A lone tryptophan, next to a proline at the end of an alanine-rich helix, was the landmark of this site on a DUF4936 family protein from Rubrivivax.

The target sequence: MRRYVYYRVAEGEVGACAEAARAVIASLPFGVELLRRPETRDGLATLMEVHQAPDEDAATDAEARLAAALAPWIVGKRHVERFVPL

The starting design, an 85-residue minibinder: SIEEKLAEIERLSEEEAARRFRELLAEAVRESPPLIAEAFNILYRVFRGAGDIRRAARKARRVVEVFSGEEYREEFEEAMRRLRQ

The predicted pose of the binder on its target:
Amino acid sequence: MRRYVYYRVAEGEVGACAEAARAVIASLPFGVELLRRPETRDGLATLMEVHQAPDEDAATDAEARLAAALAPWIVGKRHVERFVPL
Amino acid sequence: SIEEKLAEIERLSEEEAARRFRELLAEAVRESPPLIAEAFNILYRVFRGAGDIRRAARKARRVVEVFSGEEYREEFEEAMRRLRQ
């Protein structure tokens, strides 16, 4: 299962936010790719996490940990889109 | 409370804030949910290098606020269950 998680972060805080995200990601039992949209809008960058979660329990654990660690930087909310292979 | 301790840290000099935040981390490891302790440790690490622990304390209040809401309650409870194994 793949989860696509995106949210906005103030442009000046993207570095610190990414550092926090990578710290959590490094401890996960599966891969999470961290991306940024190239455009900023109104001083906000959009970040994207692409989760390669093996099952729902792993995905739920990772989401809780990332939501907690990144809450201080997120403007608005985390938007989660779930996809499975065809 | 954790909120009161975080507010205290924000009013301190940077050197005293760093010392007090480390004490708060030790308390959080013993007494707080593991997700909150993890988030606090990450904030400390991120801002320790920048010499801006008072900013880490301000951001830590946001972590407490998010975990007081219902949005992440189910994910939080699941993570706590896993950590007890």

Nothing was measured at the bench: every structure and outcome here was a computed prediction. Each candidate was built from, and compared with, the best design so far, called the template.

## Candidate 1: V46K and F67Y

Val46, on the binder's third helix, rested against the target's Ala16, Glu19 and Ala20, while Phe67, on the fourth, covered target Ala68. Changing them to lysine and tyrosine gave a far poorer predicted binder, with no reliable placement on the target. Either new polar group may have been hard to bury against alanines.

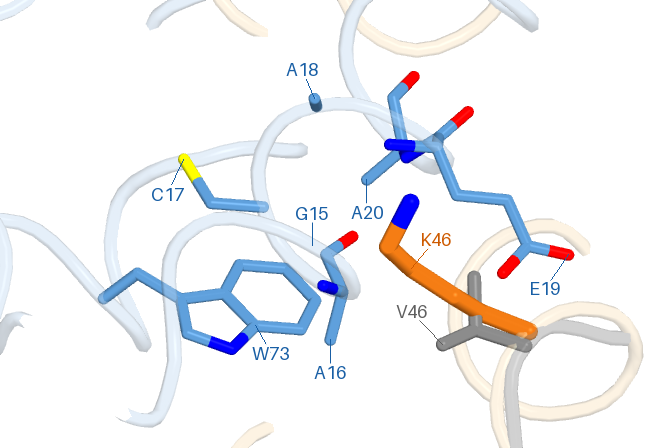
V46K overlaid on the template's pose near target Ala16, Glu19 and Ala20, with the old side chain gray, the new one orange and target residues blue. These views use one predicted model apiece and draw its polar contacts as dashes; the discussion ignores those that don't recur across predictions.

## Candidate 2: L35A and K59Y

The binder's Leu35 lay against target Ala64 and Arg65. Its Lys59 paired with target Glu13, hydrogen-bonded to the Pro72 backbone and leaned on Pro72 and Trp73. With alanine and tyrosine there, predicted binding was far poorer and the pose uncertain. Lost nonpolar surface, lost charge or both could have been responsible.

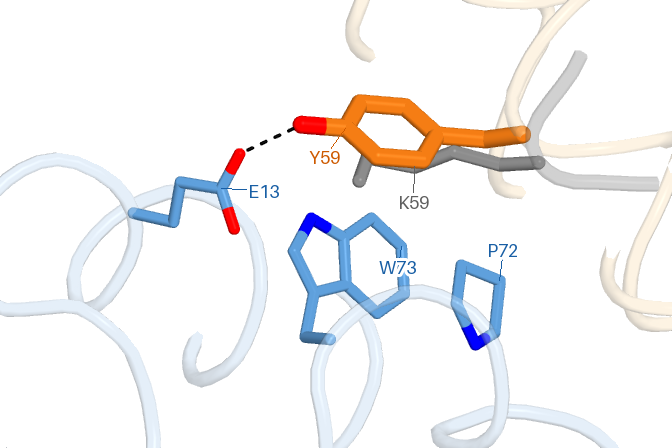
K59Y beside target Glu13, Pro72 and Trp73.

## Candidate 3: I42T and L43P

These neighbors on the binder's third helix reached different target helices: Ile42 met Ala20 and Ala23, and Leu43 met Pro72 and Trp73. The candidate was a much poorer predicted binder and could not be placed with confidence. Proline may have distorted the helix, and threonine offered less nonpolar surface.

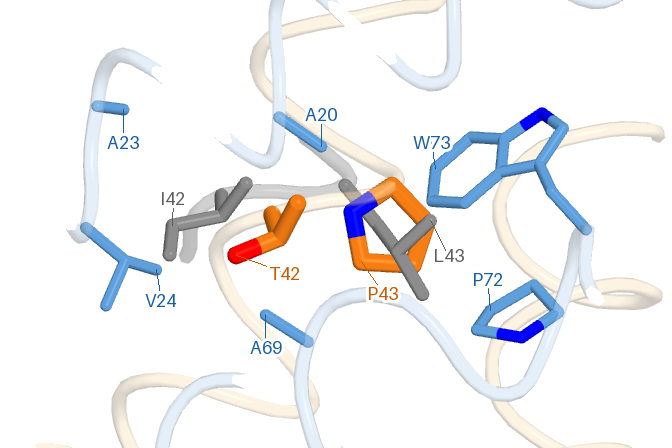
I42T and L43P with target Ala20, Ala23, Pro72 and Trp73.

## Candidate 4: A39L and E78K

Binder Ala39 sat against target Ala68. Glu78, on the fifth helix, touched target Thr60 near the like-charged Asp57. A far poorer predicted binder resulted, its position unresolved. Lysine should have eased the repulsion, so crowding by leucine was the likelier cause, though neither change was isolated.

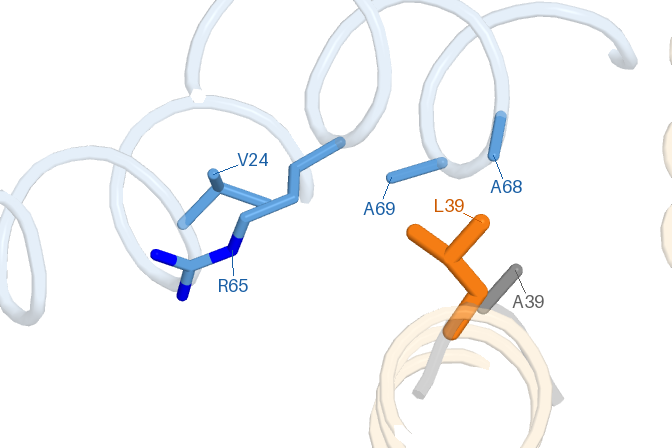
A39L overlaid on the template's pose near target Arg65, Ala68 and Ala69.

## Candidate 5: A39W

Here only binder Ala39, facing target Ala68, changed, this time to tryptophan. That made a far poorer predicted binder with no dependable pose. Together with the leucine result, it suggested that the helices approached too closely here for a large side chain.

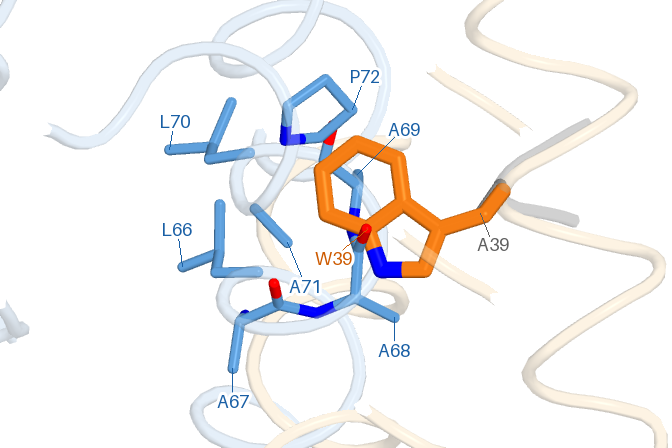
A39W overlaid on the template's pose near target Ala68, Ala69 and Pro72.

## Candidate 6: E38Q and K59F

Two charged binder residues became neutral: Glu38, the partner of target Arg65, and Lys59, the partner of target Glu13 beside Pro72 and Trp73. Predicted binding was much poorer, and no convincing arrangement emerged. Losing the salt bridges was a plausible cause, but their shares could not be separated.

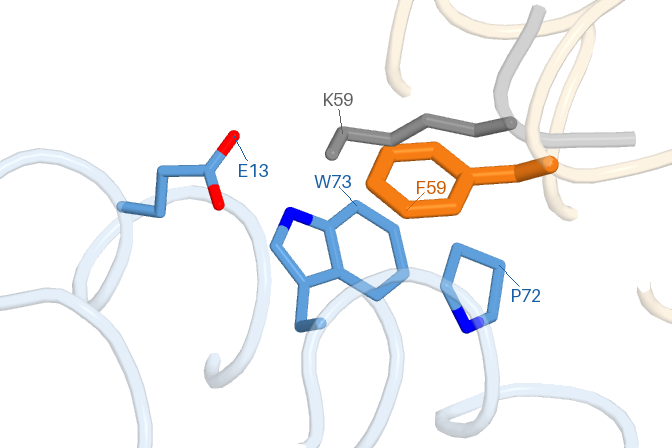
K59F overlaid on the template's pose near target Glu13, Pro72 and Trp73.

## Candidate 7: A26E and F40I

Neither Ala26, on the binder's second helix, nor Phe40, on its third, had a consistent target contact. This candidate was a better predicted binder and became the template.

The new residues made no lasting contact either, but the pose shifted. Binder Glu38 now packed against target Arg65, Met80 reached target Thr60, and Gln85 made a backbone hydrogen bond to target Arg82. Binder Lys59 lost its hydrogen bond to Pro72, and Arg62 and Val66 left target Ala71. The benefit was presumably indirect, perhaps through repacking within the binder.

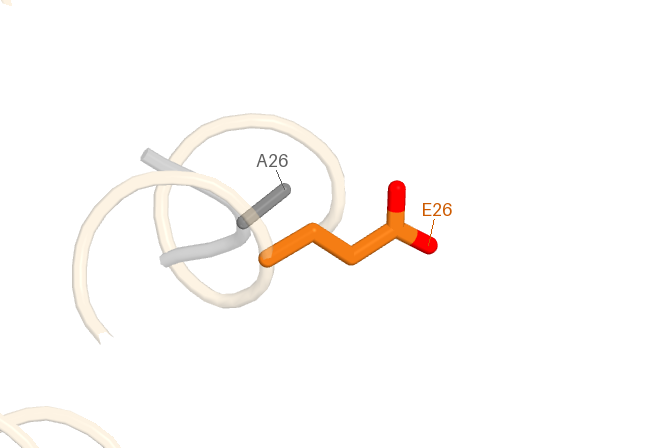
A26E, with no target residue near enough to draw.

## Candidate 8: A50R

Ala50, late in the binder's third helix, had no regular partner on the target. Arginine there produced a better predicted binder and was carried forward. It lay against target Ala16 and formed a salt bridge with Glu19, so its reach and positive charge probably explained the gain.

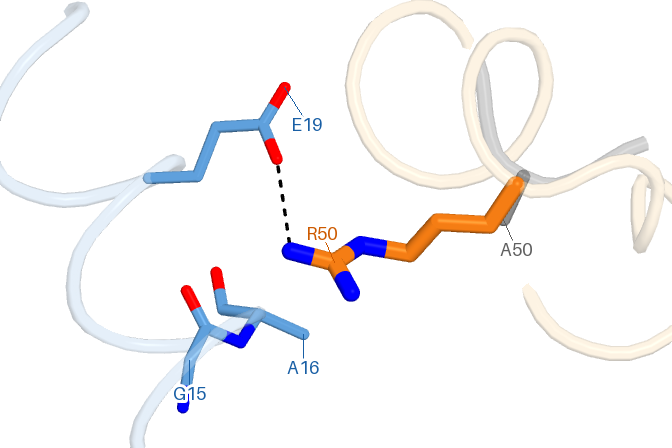
A50R with target Gly15, Ala16 and Glu19.

## Candidate 9: I42Y and L43M

Tyrosine replaced binder Ile42 over target Ala20 and Ala23, and methionine replaced Leu43 against target Pro72 and Trp73. The pair made a far poorer predicted binder, lacking a trustworthy pose. The ring may have been too bulky, although methionine could also have contributed.

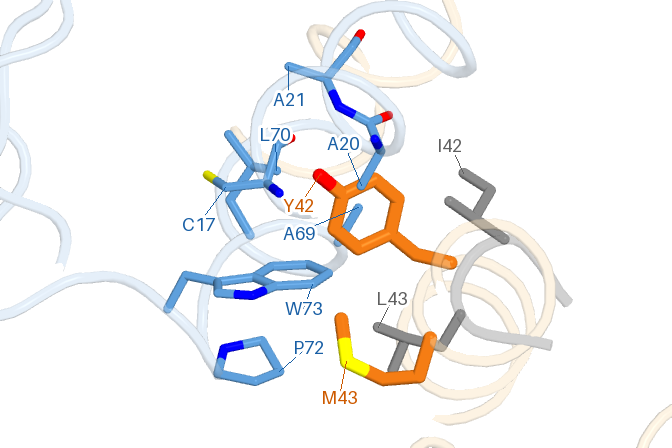
I42Y and L43M overlaid on the template's pose near target Ala20, Pro72 and Trp73.

## Candidate 10: E38W and I42L

In the template, Glu38 paired with target Arg65, and Ile42 covered target Ala20 and Ala23. Predicted binding came out poorer. Trp38 touched target Val24 and Arg65 without a salt bridge, Leu42 traded target Ala20 for Val24, and binder Val46 lost Ala16. Added packing, including binder Leu35 on Ala68, apparently did not repay those losses.

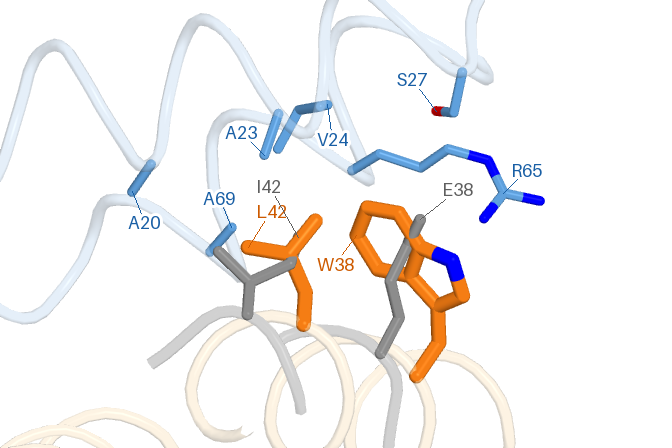
E38W and I42L with target Ala20, Ala23, Val24 and Arg65.

## Candidate 11: E75D and L83Y

On the binder's fifth helix, Glu75 grazed target Lys77, and Leu83 rested on target Glu63 and Val80. The candidate was a comparable predicted binder, so the template stayed. Asp75 held no contact, and Tyr83 only brushed target Glu56 and Thr60, suggesting that the old contacts mattered little.

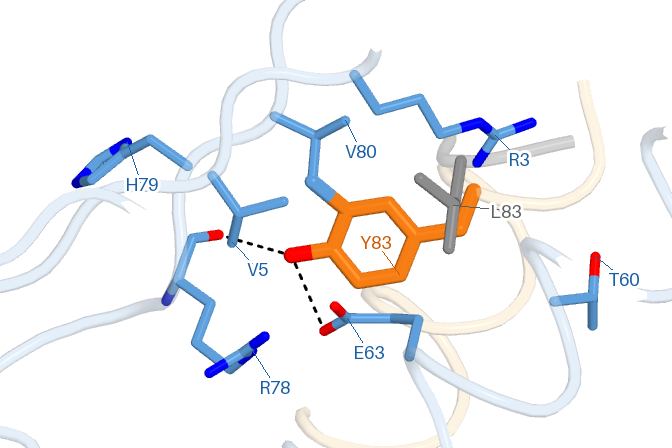
L83Y with target Thr60, Glu63 and Val80.

## Candidate 12: L43D and F76Y

Binder Leu43, against target Pro72 and Trp73, became aspartate, and Phe76, on target Ala64, became tyrosine. This was a far poorer predicted binder. Asp43 only skimmed target Ala69, Pro72 and Trp73, and Tyr76 had no stable contact. Binder Lys59 regained its Pro72 hydrogen bond but left Trp73, which binder Val46 now touched. A charge facing those nonpolar rings was probably costly.

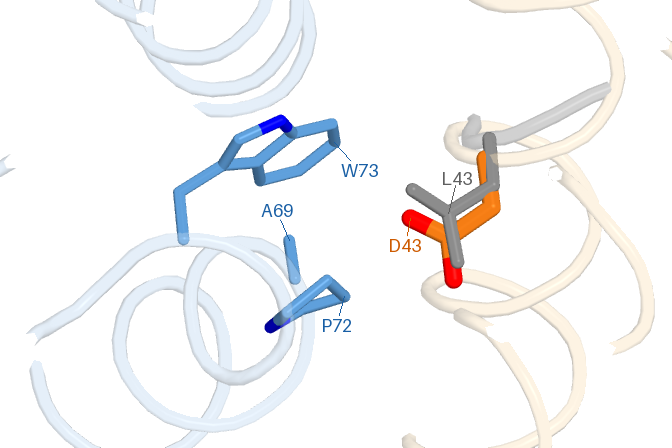
L43D with target Ala69, Pro72 and Trp73.

## Candidate 13: R20E and L43I

Arg20, on the binder's second helix, had no persistent target contact, whereas Leu43 faced target Pro72 and Trp73. Together the changes yielded a better predicted binder, and both entered the template. Ile43 kept the same partners and Glu20 gained none, so the contacts did not explain the gain. A snugger fit or altered charge balance was possible.

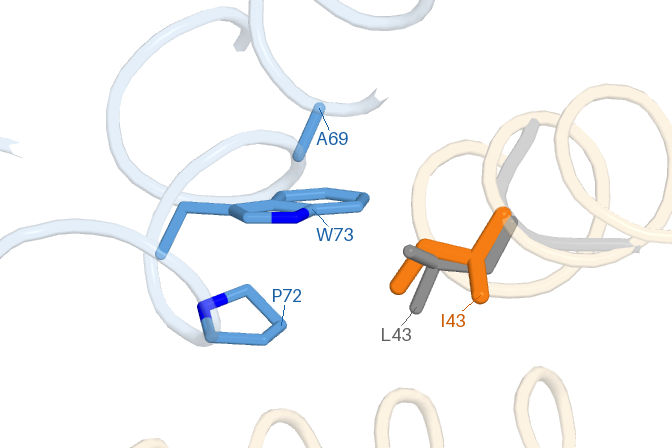
L43I with target Ala69, Pro72 and Trp73.

## Candidate 14: R55E and F76Y

Arg55, on the binder's fourth helix, formed a salt bridge with target Glu13, and Phe76 touched target Ala64. Predicted binding was about the same, and neither change was kept. Glu55 now sat near a like charge, and Tyr76 lost Ala64, while binder Phe67 picked up target Ala67. Both old contacts seemed dispensable, which pointed to aspartate as the trouble in candidate 12.

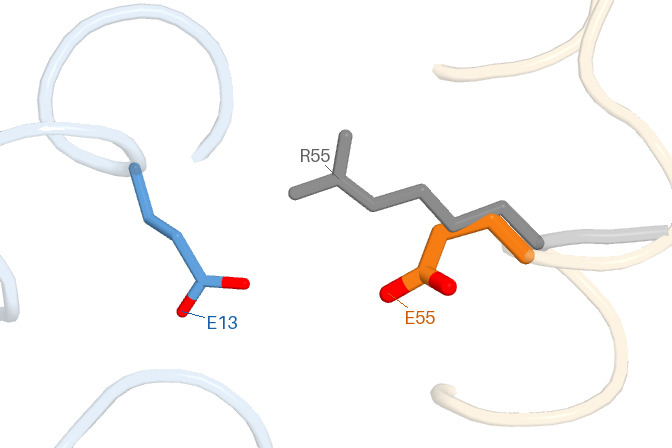
R55E beside target Glu13.

## Candidate 15: V63F

Val63, on the binder's fourth helix, sat against target Pro72. Phenylalanine there made a far poorer predicted binder whose placement was uncertain. Most likely, the space beside the rigid proline could not hold an aromatic ring.

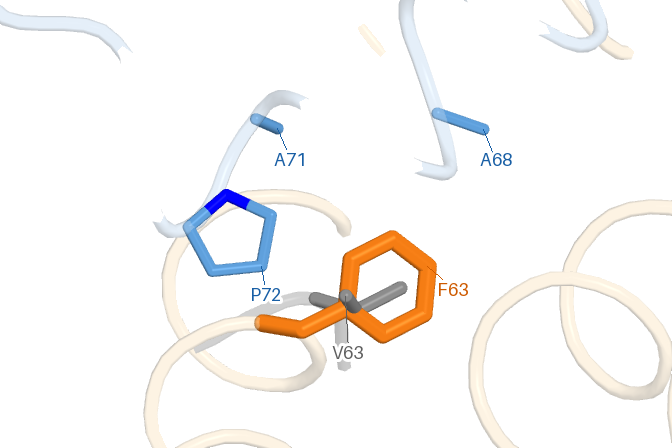
V63F with target Ala68, Ala71 and Pro72.

## Candidate 16: L83R

In this template, Leu83 touched target Arg3, Glu63 and Val80. Arginine left predicted binding essentially unchanged and was not retained. It found no steady partner, again suggesting that this edge of the interface contributed little.

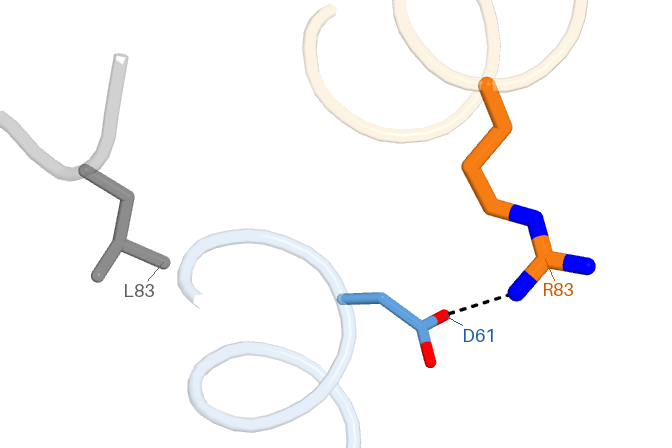
L83R near target Asp61, with the template overlaid on the new pose.

## Candidate 17: F76V

Binder Phe76, against target Ala64, was shortened to valine. The result was a similar predicted binder, and the template stood. Like tyrosine, valine lost the Ala64 contact, which therefore appeared to carry little weight.

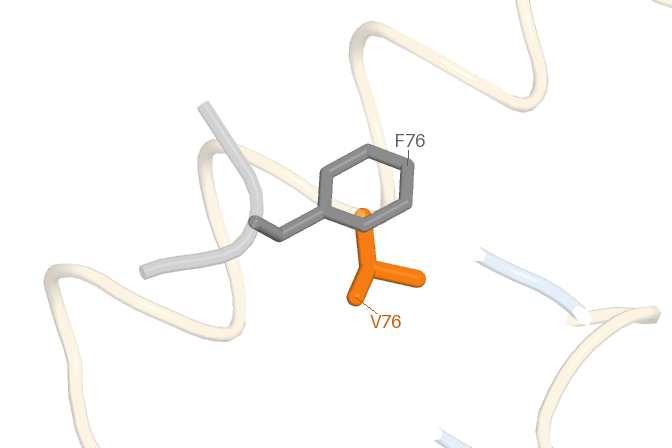
F76V with the template overlaid on the new pose and no target residue near enough to draw.

## What the target favored

The best design was candidate 13, carrying R20E, A26E, F40I, L43I and A50R. It was a far better predicted binder than the start, with a confidently modelled interface.

Its sequence: SIEEKLAEIERLSEEEAAREFRELLEEAVRESPPLIAEAINIIYRVFRGRGDIRRAARKARRVVEVFSGEEYREEFEEAMRRLRQ

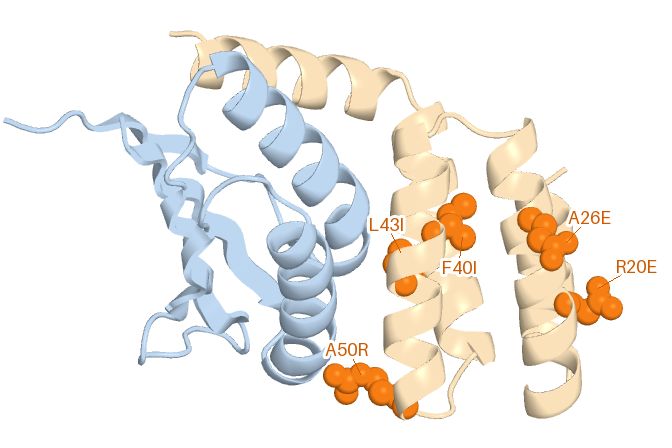
The final complex, with the target pale blue, the binder pale orange and side chains changed from the start as orange spheres.

The predictions favored compact nonpolar side chains on the binder's third and fourth helices: little Ala39 against target Ala68, Val63 against Pro72, and isoleucine or leucine at binder position 43 against Pro72 and Trp73. Binder Leu35, Ile42, Val46 and Phe67 covered the surrounding alanines, although these were tested only in paired changes.

Around that core, the predictions favored complementary charge, most clearly binder Arg50 with target Glu19, and probably Glu38 with target Arg65 and Lys59 with target Glu13. Binder positions 55, 76 and 83 tolerated the changes tried. The things to avoid, by these predictions, were bulk at binder positions 39 and 63, a negative charge at 43 and, less certainly, proline or added polar groups within the nonpolar core.